The target is release factor glutamine methyltransferase from Francisellaceae, an enzyme that methylates the proteins that end translation. Its site includes a helical stretch from A97 to D108, the strand and loop from Y80 to N83, and another strand and loop from V267 to N272.

Target sequence: MSNITISQLLALSLAKFNQCDISTKHDLQMIICDVLGVDKTYLYINLDKQLDKNTLKKIDEKILRLLAGEPLAYILGYKYFWNQKLYVTKDTLIPRADTETVVATVLDDIQNKDAQLKILDLGTGTGAIALALAAELANSQVVAVDLYQQSLDVAKKNAQANNITNVKFIQSSWYTNLDTDKFDIIVSNPPYIDLADTNIDQSVKDYEPARALFAADNGLADIRIIISQAKDFLNLGGFIYIEHGFTQADAITALFSQCNFTDIKIVKDLNNNDRCTKAQLGYL

Starting binder, a 63-residue minibinder: MKIKKLLSKFPFKRFRKLLLEANKRYESGMSLEEVFDFVVDAKSRSGPGISNERLKETLKEFE

Predicted structure:
């Protein structure tokens, strides 16, 4: 197969998928751009350019991974999140677009972006939330923790690659290795999927780390730890923000209430699903 | 078209900014399909977490 154009490659590759939709076309374009080292503008301008056999072979190998159900982010080795390009590995959850709801909610509550806040990100993974907040709040300090050093290594690389310096990484099981310092904001996207959940996408189940997805106790085990210990690590009047599944908001509201948090609010994502619950540690 | 009314349905600044850019392209003559493709591309790079189905419904409000 010699002298095939970019246009012909796109058409032939799309034909291999049972459901050709705009998301599939986008994924194929991203793979082609990645192998060629170009942006999508280049593709649109050069649709008639012919590709050599070695380039076609590299592209086809990645398309075969996509056909097998491997997430695009693992094929590319990165995912965009907020304003950052984040490296990802098999050891990390791929940052979810819905998680931007958490970042936006935190930032909307902060009137002065020049404030000197102390922020804690629990279960930081690739650093997605921590790095987005650190970049937007340049005078604040973010502490990002994860149980797994493999995740923290990825998050540190992401901080360096995005020129973010107001972040510190600590290996910790939630709060266990933190000093007595208190924070103004605690944020977390913890594992919250029920171990018995049968509706999880096969690609996520097959390729992403189970430890980043599932929690015991109907998905609430980790969230319970985070909420029940949070008062020892929050300044008075401080806020905590928890990402969760769309069916979990009532249970989480009850946990916050049982732990004497006030101003408990459920925040919906852009698909109108409950996604984030926030609460305040009272001044009294 | 009442872009201000549509924007009031979405509290997040990032998505509102993207909708404004999309509306400008629609008003300049792009089809809804072309505007949808633009938004999908933009959200895949640094975009907000909206489903393609909800996005299609949202963009129909430009008409």
């Amino acid at each position: 197969m010699s002298n095939i154009t970019i246009s012909q490659l796109l058409a032939l590759s799309l034909a291999k998928f049972n459901q050709c939709d705009i998301s599939t076309k986008h994924d194929l374009q991203m793979i082609i751009c990645d192998v060629l080292g170009v942006d999508k503008t280049y593709l649109y301008i050069n649709l008639d350019k012919q590709l050599d056999k070695n380039t076609l072979k590299k592209i086809d190998e990645k398309i075969l991974r996509l056909l097998a159900g491997e997430p695009l982010a693992y094929i590319l080795g990165y995912k965009y999140f907020w304003n950052q390009k984040l490296y990802v590995t098999k050891d990390t959850l791929i940052p979810r677009a819905d998680t931007e709801t958490v970042v936006a909610t935190v930032l909307d509550d902060i009137q002065n972006k020049d404030a000197q806040l102390k922020i804690l990100d629990l279960g930081t993974g690739t650093g997605a939330i921590a790095l987005a907040l650190a970049a937007e709040l340049a005078n604040s300090q973010v502490v990002a923790v994860d149980l797994y050093q493999q995740s923290l290594d990825v998050a540190k690389k992401n901080a360096q690659a995005n020129n973010i310096t107001n972040v510190k990484f600590i290996q910790s099981s939630w709060y266990t290795n933190l000093d007595t310092d208190k924070f103004d904001i605690i944020v977390s996207n913890p594992p919250y999927i029920d171990l018995a959940d049968t509706n999880i996408d096969q690609s996520v189940k097959d390729y992403e780390p189970a430890r980043a997805l599932f929690a015991a106790d109907n998905g609430l085990a980790d969230i319970r730890i985070i909420i029940s210990q949070a008062k020892d690590f929050l300044n008075l009047g401080g806020f905590i923000y928890i990402e969760h599944g769309f069916t979990q908001a009532d249970a989480i509201t009850a946990l916050f209430s049982q732990c004497n948090f006030t101003d408990i609010k459920i925040v919906k994502d852009l698909n109108n699903n409950d996604r984030c619950t926030k609460a305040q540690l009272g001044y009294l | 078209m009442k872009i201000k009314k549509l924007l009031s349905k979405f509290p997040f600044k990032r998505f509102r900014k993207l909708l404004l850019e999309a509306n400008k392209r629609y008003e300049s003559g792009m089809s809804l399909e072309e505007v949808f493709d633009f938004v999908v591309d933009a959200k895949s790079r640094s975009g907000p977490g909206i489903s393609n189905e909800r996005l299609k419904e949202t963009l129909k409000e430009f008409e």

Every structure and every effect on binding here is a computer prediction, and none has been measured. Each trial alters the template, meaning the best binder so far.

The first substitution is R14L, in the binder's second helix. R14 lies against the target's W82, hydrogen bonds to its backbone and to N83, and forms a salt bridge with E100. Does predicted binding get worse or better? Worse, most likely. No reliable bound structure emerges, probably because leucine offers neither arginine's charge nor its hydrogen bond donors.

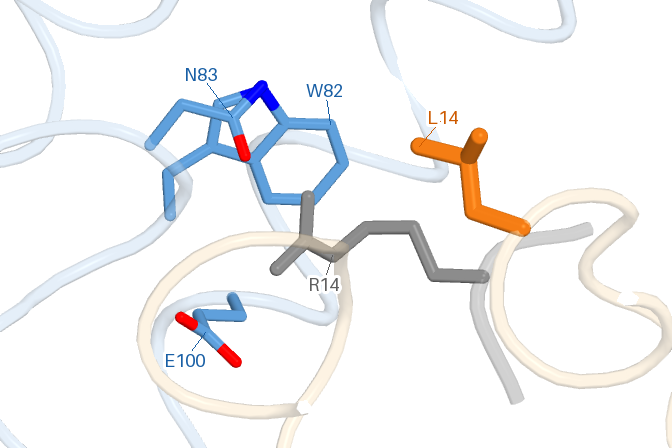
R14L beside the target's W82, N83 and E100, with the old side chain gray, the new one orange and target residues blue. These views use one predicted model apiece and draw its polar contacts as dashes; a bond that most other predictions lack is treated as absent in the text.

F12I and R54Y come together. The binder's loop residue F12 rests on the target's T101, A104 and L270, while R54, in its fourth helix, hydrogen bonds to the target's L270 backbone and leans on N271. How does the pair fare against the template? It is predicted to fare worse, with no dependable placement. Losing either the broad ring or the arginine's hydrogen bond could be responsible.

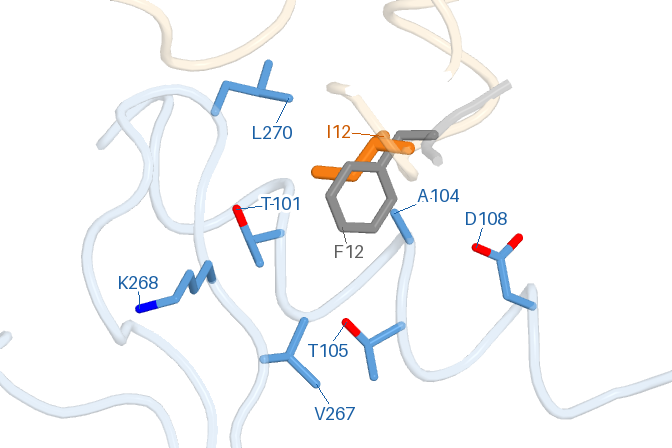
F12I among the target's T101, A104, V267 and L270.

R54F alone puts a phenyl ring in place of the arginine beside the target's L270 and N271. Is this variant predicted to bind more weakly or more strongly? More weakly, most likely. Its position on the target is uncertain, and a plausible cause is that phenylalanine has no donor for the backbone carbonyl.

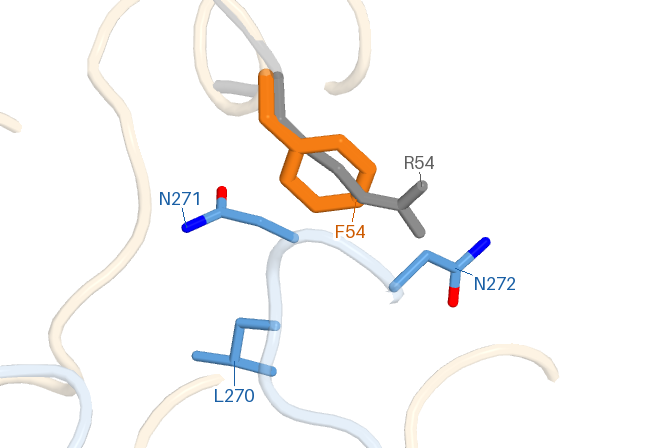
R54F, laid onto the earlier design's pose, near the target's L270, N271 and N272.

A42K and R45S alter a binder loop, where A42 has no lasting contact and R45 lies against the target's Y80. Do they represent an improvement? Yes, a predicted one, and both enter the template. K42 has no lasting contact either, and S45 only grazes the target's Y80 and W82. Elsewhere, the binder's F12 reaches the target's T105, and its K13 packs against the target's D108 with a backbone hydrogen bond. The binder may have settled differently, but neither substitution can be credited alone.

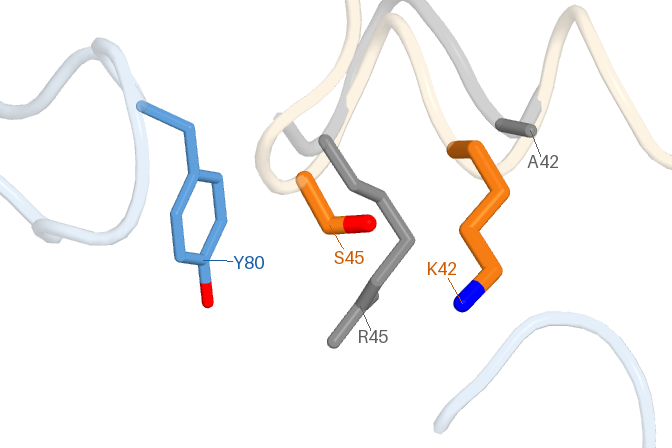
R45S and A42K with the target's Y80.

R54M replaces an arginine that now packs against the target's L270 and hydrogen bonds to its backbone and to N272. Is this version predicted to be a better binder than the template? No, it is expected to be far poorer, and it finds no convincing position. Methionine is long and flexible like arginine, which suggests that reach is not enough without the charged, hydrogen-bonding tip.

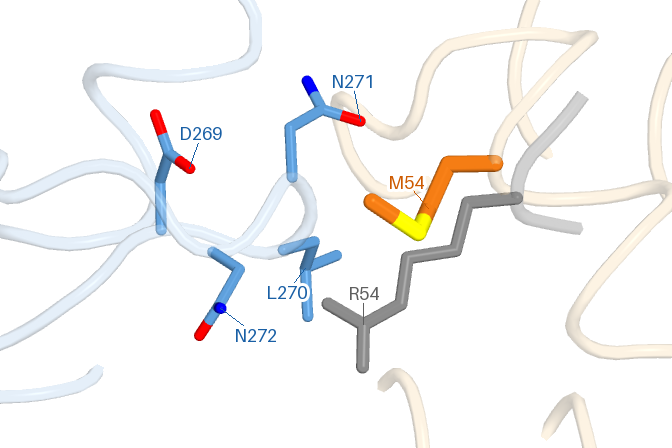
R54M beside the target's D269, L270, N271 and N272.

L6I and R25K are conservative substitutions in the binder's first and second helices, at positions with no steady hold on the target. Does modelled binding get worse or better? Better, by prediction, so both are kept. The new residues also make no steady contact, and the binder's F12 loses touch with the target's T105. The contacts do not explain the gain.

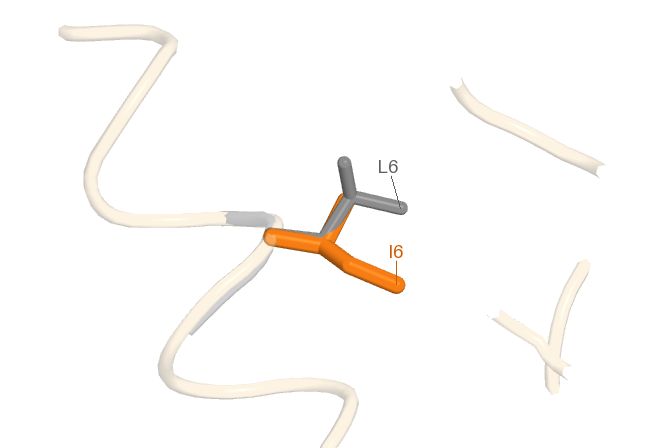
L6I, with no target residue close enough to draw.

G47R puts a long, charged side chain on a binder loop glycine that only brushes the target's A97. How does it fare against the template? It is predicted to fare far better and is carried forward. R47 itself still only brushes A97, but the neighbouring S46 gains packing against the target's F81 and hydrogen bonds to the W82 backbone. Replacing flexible glycine may favor a loop shape that brings S46 into place.

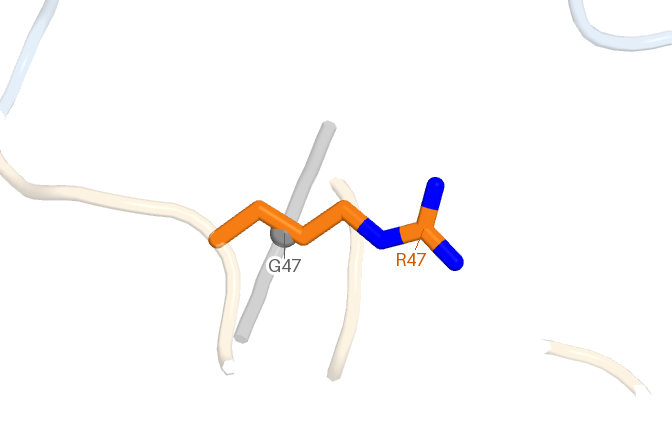
G47R, with no target residue near enough to be shown.

I50T is paired with R54F. The binder's loop residue I50 and its R54 both press against the target's L270, and R54 also hydrogen bonds to that residue's backbone. Would the variant be expected to bind more weakly or more strongly? Far more weakly, the prediction says, with no trustworthy bound structure. Threonine may cover the leucine less well, but R54F has already been unfavorable alone, so the part played by I50T is unclear.

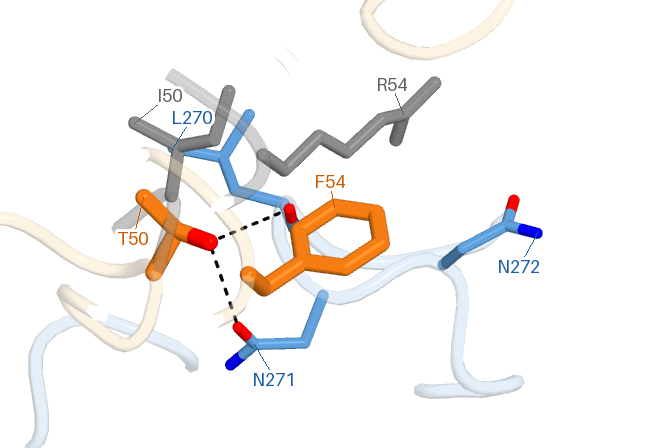
R54F and I50T near the target's L270, N271 and N272.

F12Y and K43I follow. The binder's F12 now sits on the target's T101, A104, V267 and L270, while K43, in a loop, skims the target's D39 and Y80. Is this an improvement? No, a large predicted regression, and no clear placement results. Tyrosine's hydroxyl may suit the mostly nonpolar patch poorly, though removing the lysine's charge could also matter.

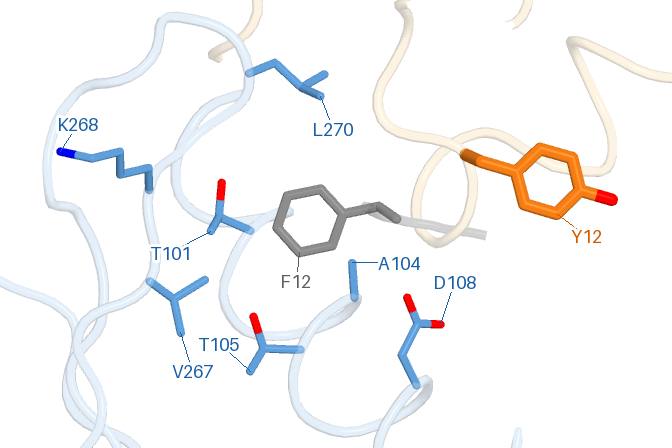
F12Y, laid onto the earlier design's pose, among the target's T101, A104, V267 and L270.

P11L and R14W replace a binder loop proline that grazes the target's D108 and the arginine that hydrogen bonds to the target's W82 backbone and N83. Is this version expected to be the better binder? No, it is computed to be far poorer, with an unreliable position on the target. Like leucine earlier, tryptophan probably cannot reproduce arginine's polar contacts, and losing proline may also loosen the loop.

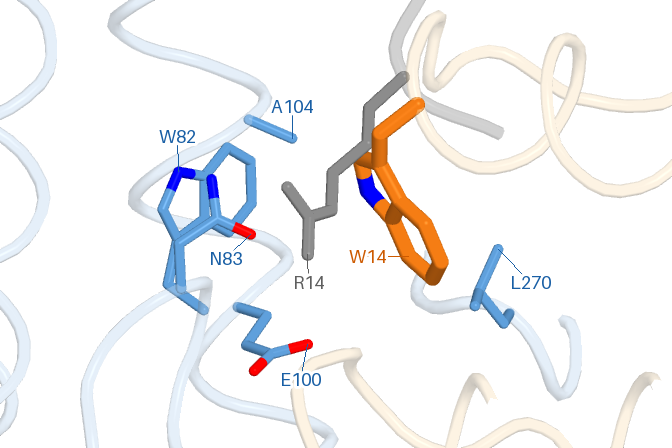
R14W beside the target's W82, N83 and E100.

R47N and P48A change adjacent binder loop residues that lightly touch the target's A97 and L270, respectively. Does computed binding get worse or better? Far worse, the prediction says. N47 makes no steady contact, and A48 only skims the target's A97, E100 and L270. The binder's F12 regains the target's T105 and its R14 forms a salt bridge with E100, but its S46 loses the F81 packing and W82 backbone bonds. Loop shape again seems to matter, although either substitution could be the cause.

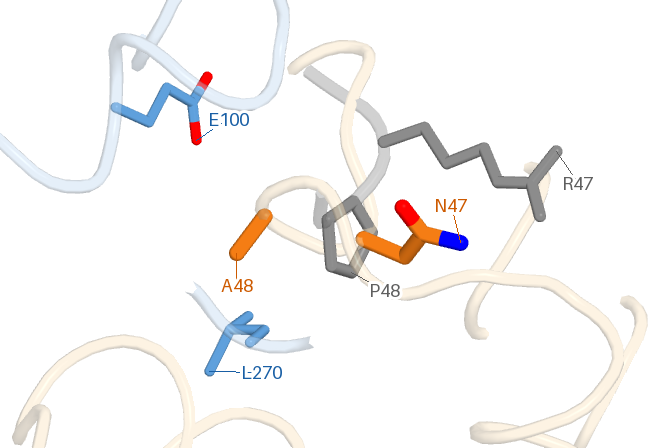
R47N and P48A near the target's E100 and L270.

K13P is combined with N52D. The binder's K13, in the second helix, packs against the target's D108 and hydrogen bonds to it through its own backbone, while lying near the target's like-charged K113. N52, in the fourth helix, has no steady contact. How does the pair fare? It is predicted to fare far worse, and no firm placement is found. Proline lacks a backbone NH to donate to D108, a likely reason, though the new negative charge may contribute.

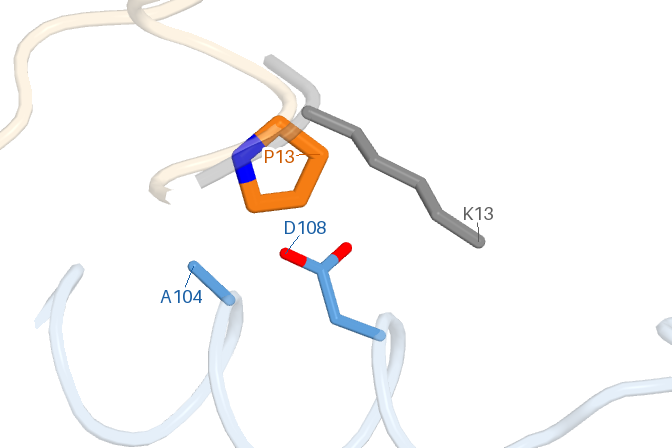
K13P, laid onto the earlier design's pose, beside the target's A104 and D108.

K43M and R54L remove two positive charges from the binder, one lightly touching the target's D39 and Y80, the other bonded to the target's L270 backbone. Would predicted binding be weaker or stronger? Far weaker, most likely, with no credible bound structure. Leucine cannot keep the hydrogen bond, which fits the other replacements of R54, while the effect of K43M cannot be separated.

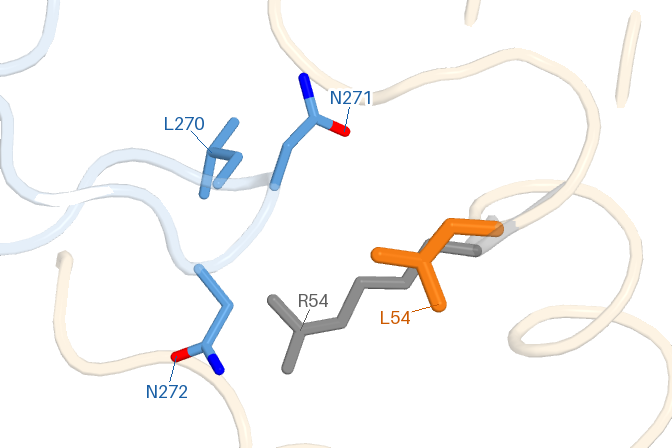
R54L beside the target's L270, N271 and N272.

S46D changes the binder's loop serine that nestles against the target's Y80, F81 and W82 and hydrogen bonds to the W82 backbone and E100. Does it represent an improvement? No, a large predicted regression. D46 instead packs against the target's K79 and forms a salt bridge with it. Aspartate is probably repelled by E100 and cannot stand in for serine's hydroxyl donor, and the new bridge evidently does not compensate.

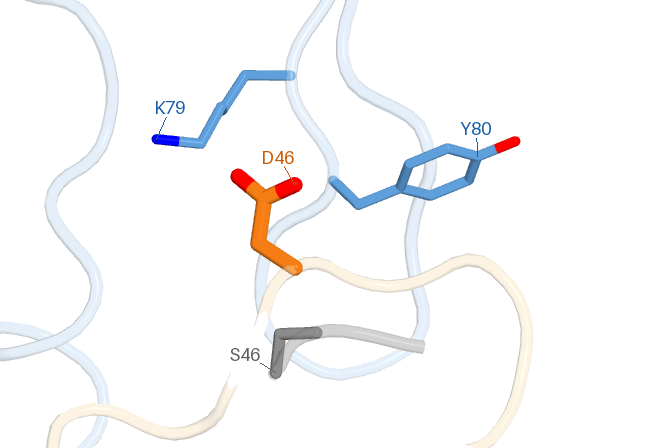
S46D near the target's K79 and Y80, with the old binder laid onto the new pose.

The best design overall carries L6I, R25K, A42K, R45S and G47R. It is predicted to bind far better than the starting binder, through a confidently modelled interface.

Final binder: MKIKKILSKFPFKRFRKLLLEANKKYESGMSLEEVFDFVVDKKSSSRPGISNERLKETLKEFE

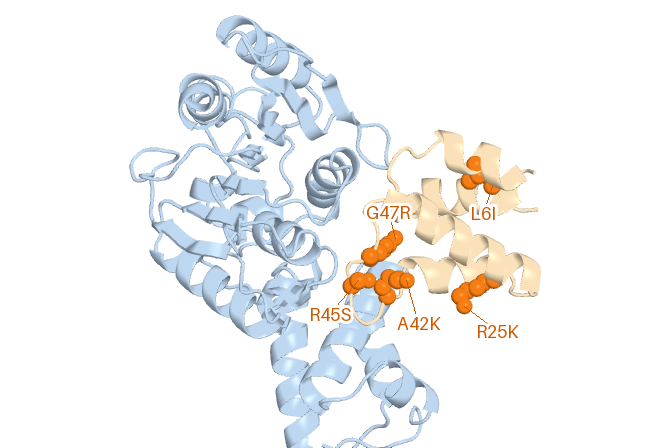
The final complex, with the target pale blue, the binder pale orange and the side chains that differ from the start as orange spheres.

The predictions favor a binder that surrounds the target's L270 with nonpolar side chains, here F10, F12, F15 and I50, with the F12 ring also covering the target's T101, A104 and V267. They favor arginines at binder positions 14 and 54, donating hydrogen bonds to the target's W82 and L270 backbones, respectively. Binder position 46 suits a small hydroxyl side chain that fits between the target's W82 and E100, apparently helped by the neighbouring R47 and P48. The binder's backbone adds hydrogen bonds from K13 to the target's D108 and from G49 and S51 to the target's N271.

The predictions most clearly disfavor hydrophobic or aromatic replacements for R14 and R54, and a negative charge at position 46. Changing F12 or I50, or placing proline at position 13, also looks risky, although those were tried only alongside other substitutions.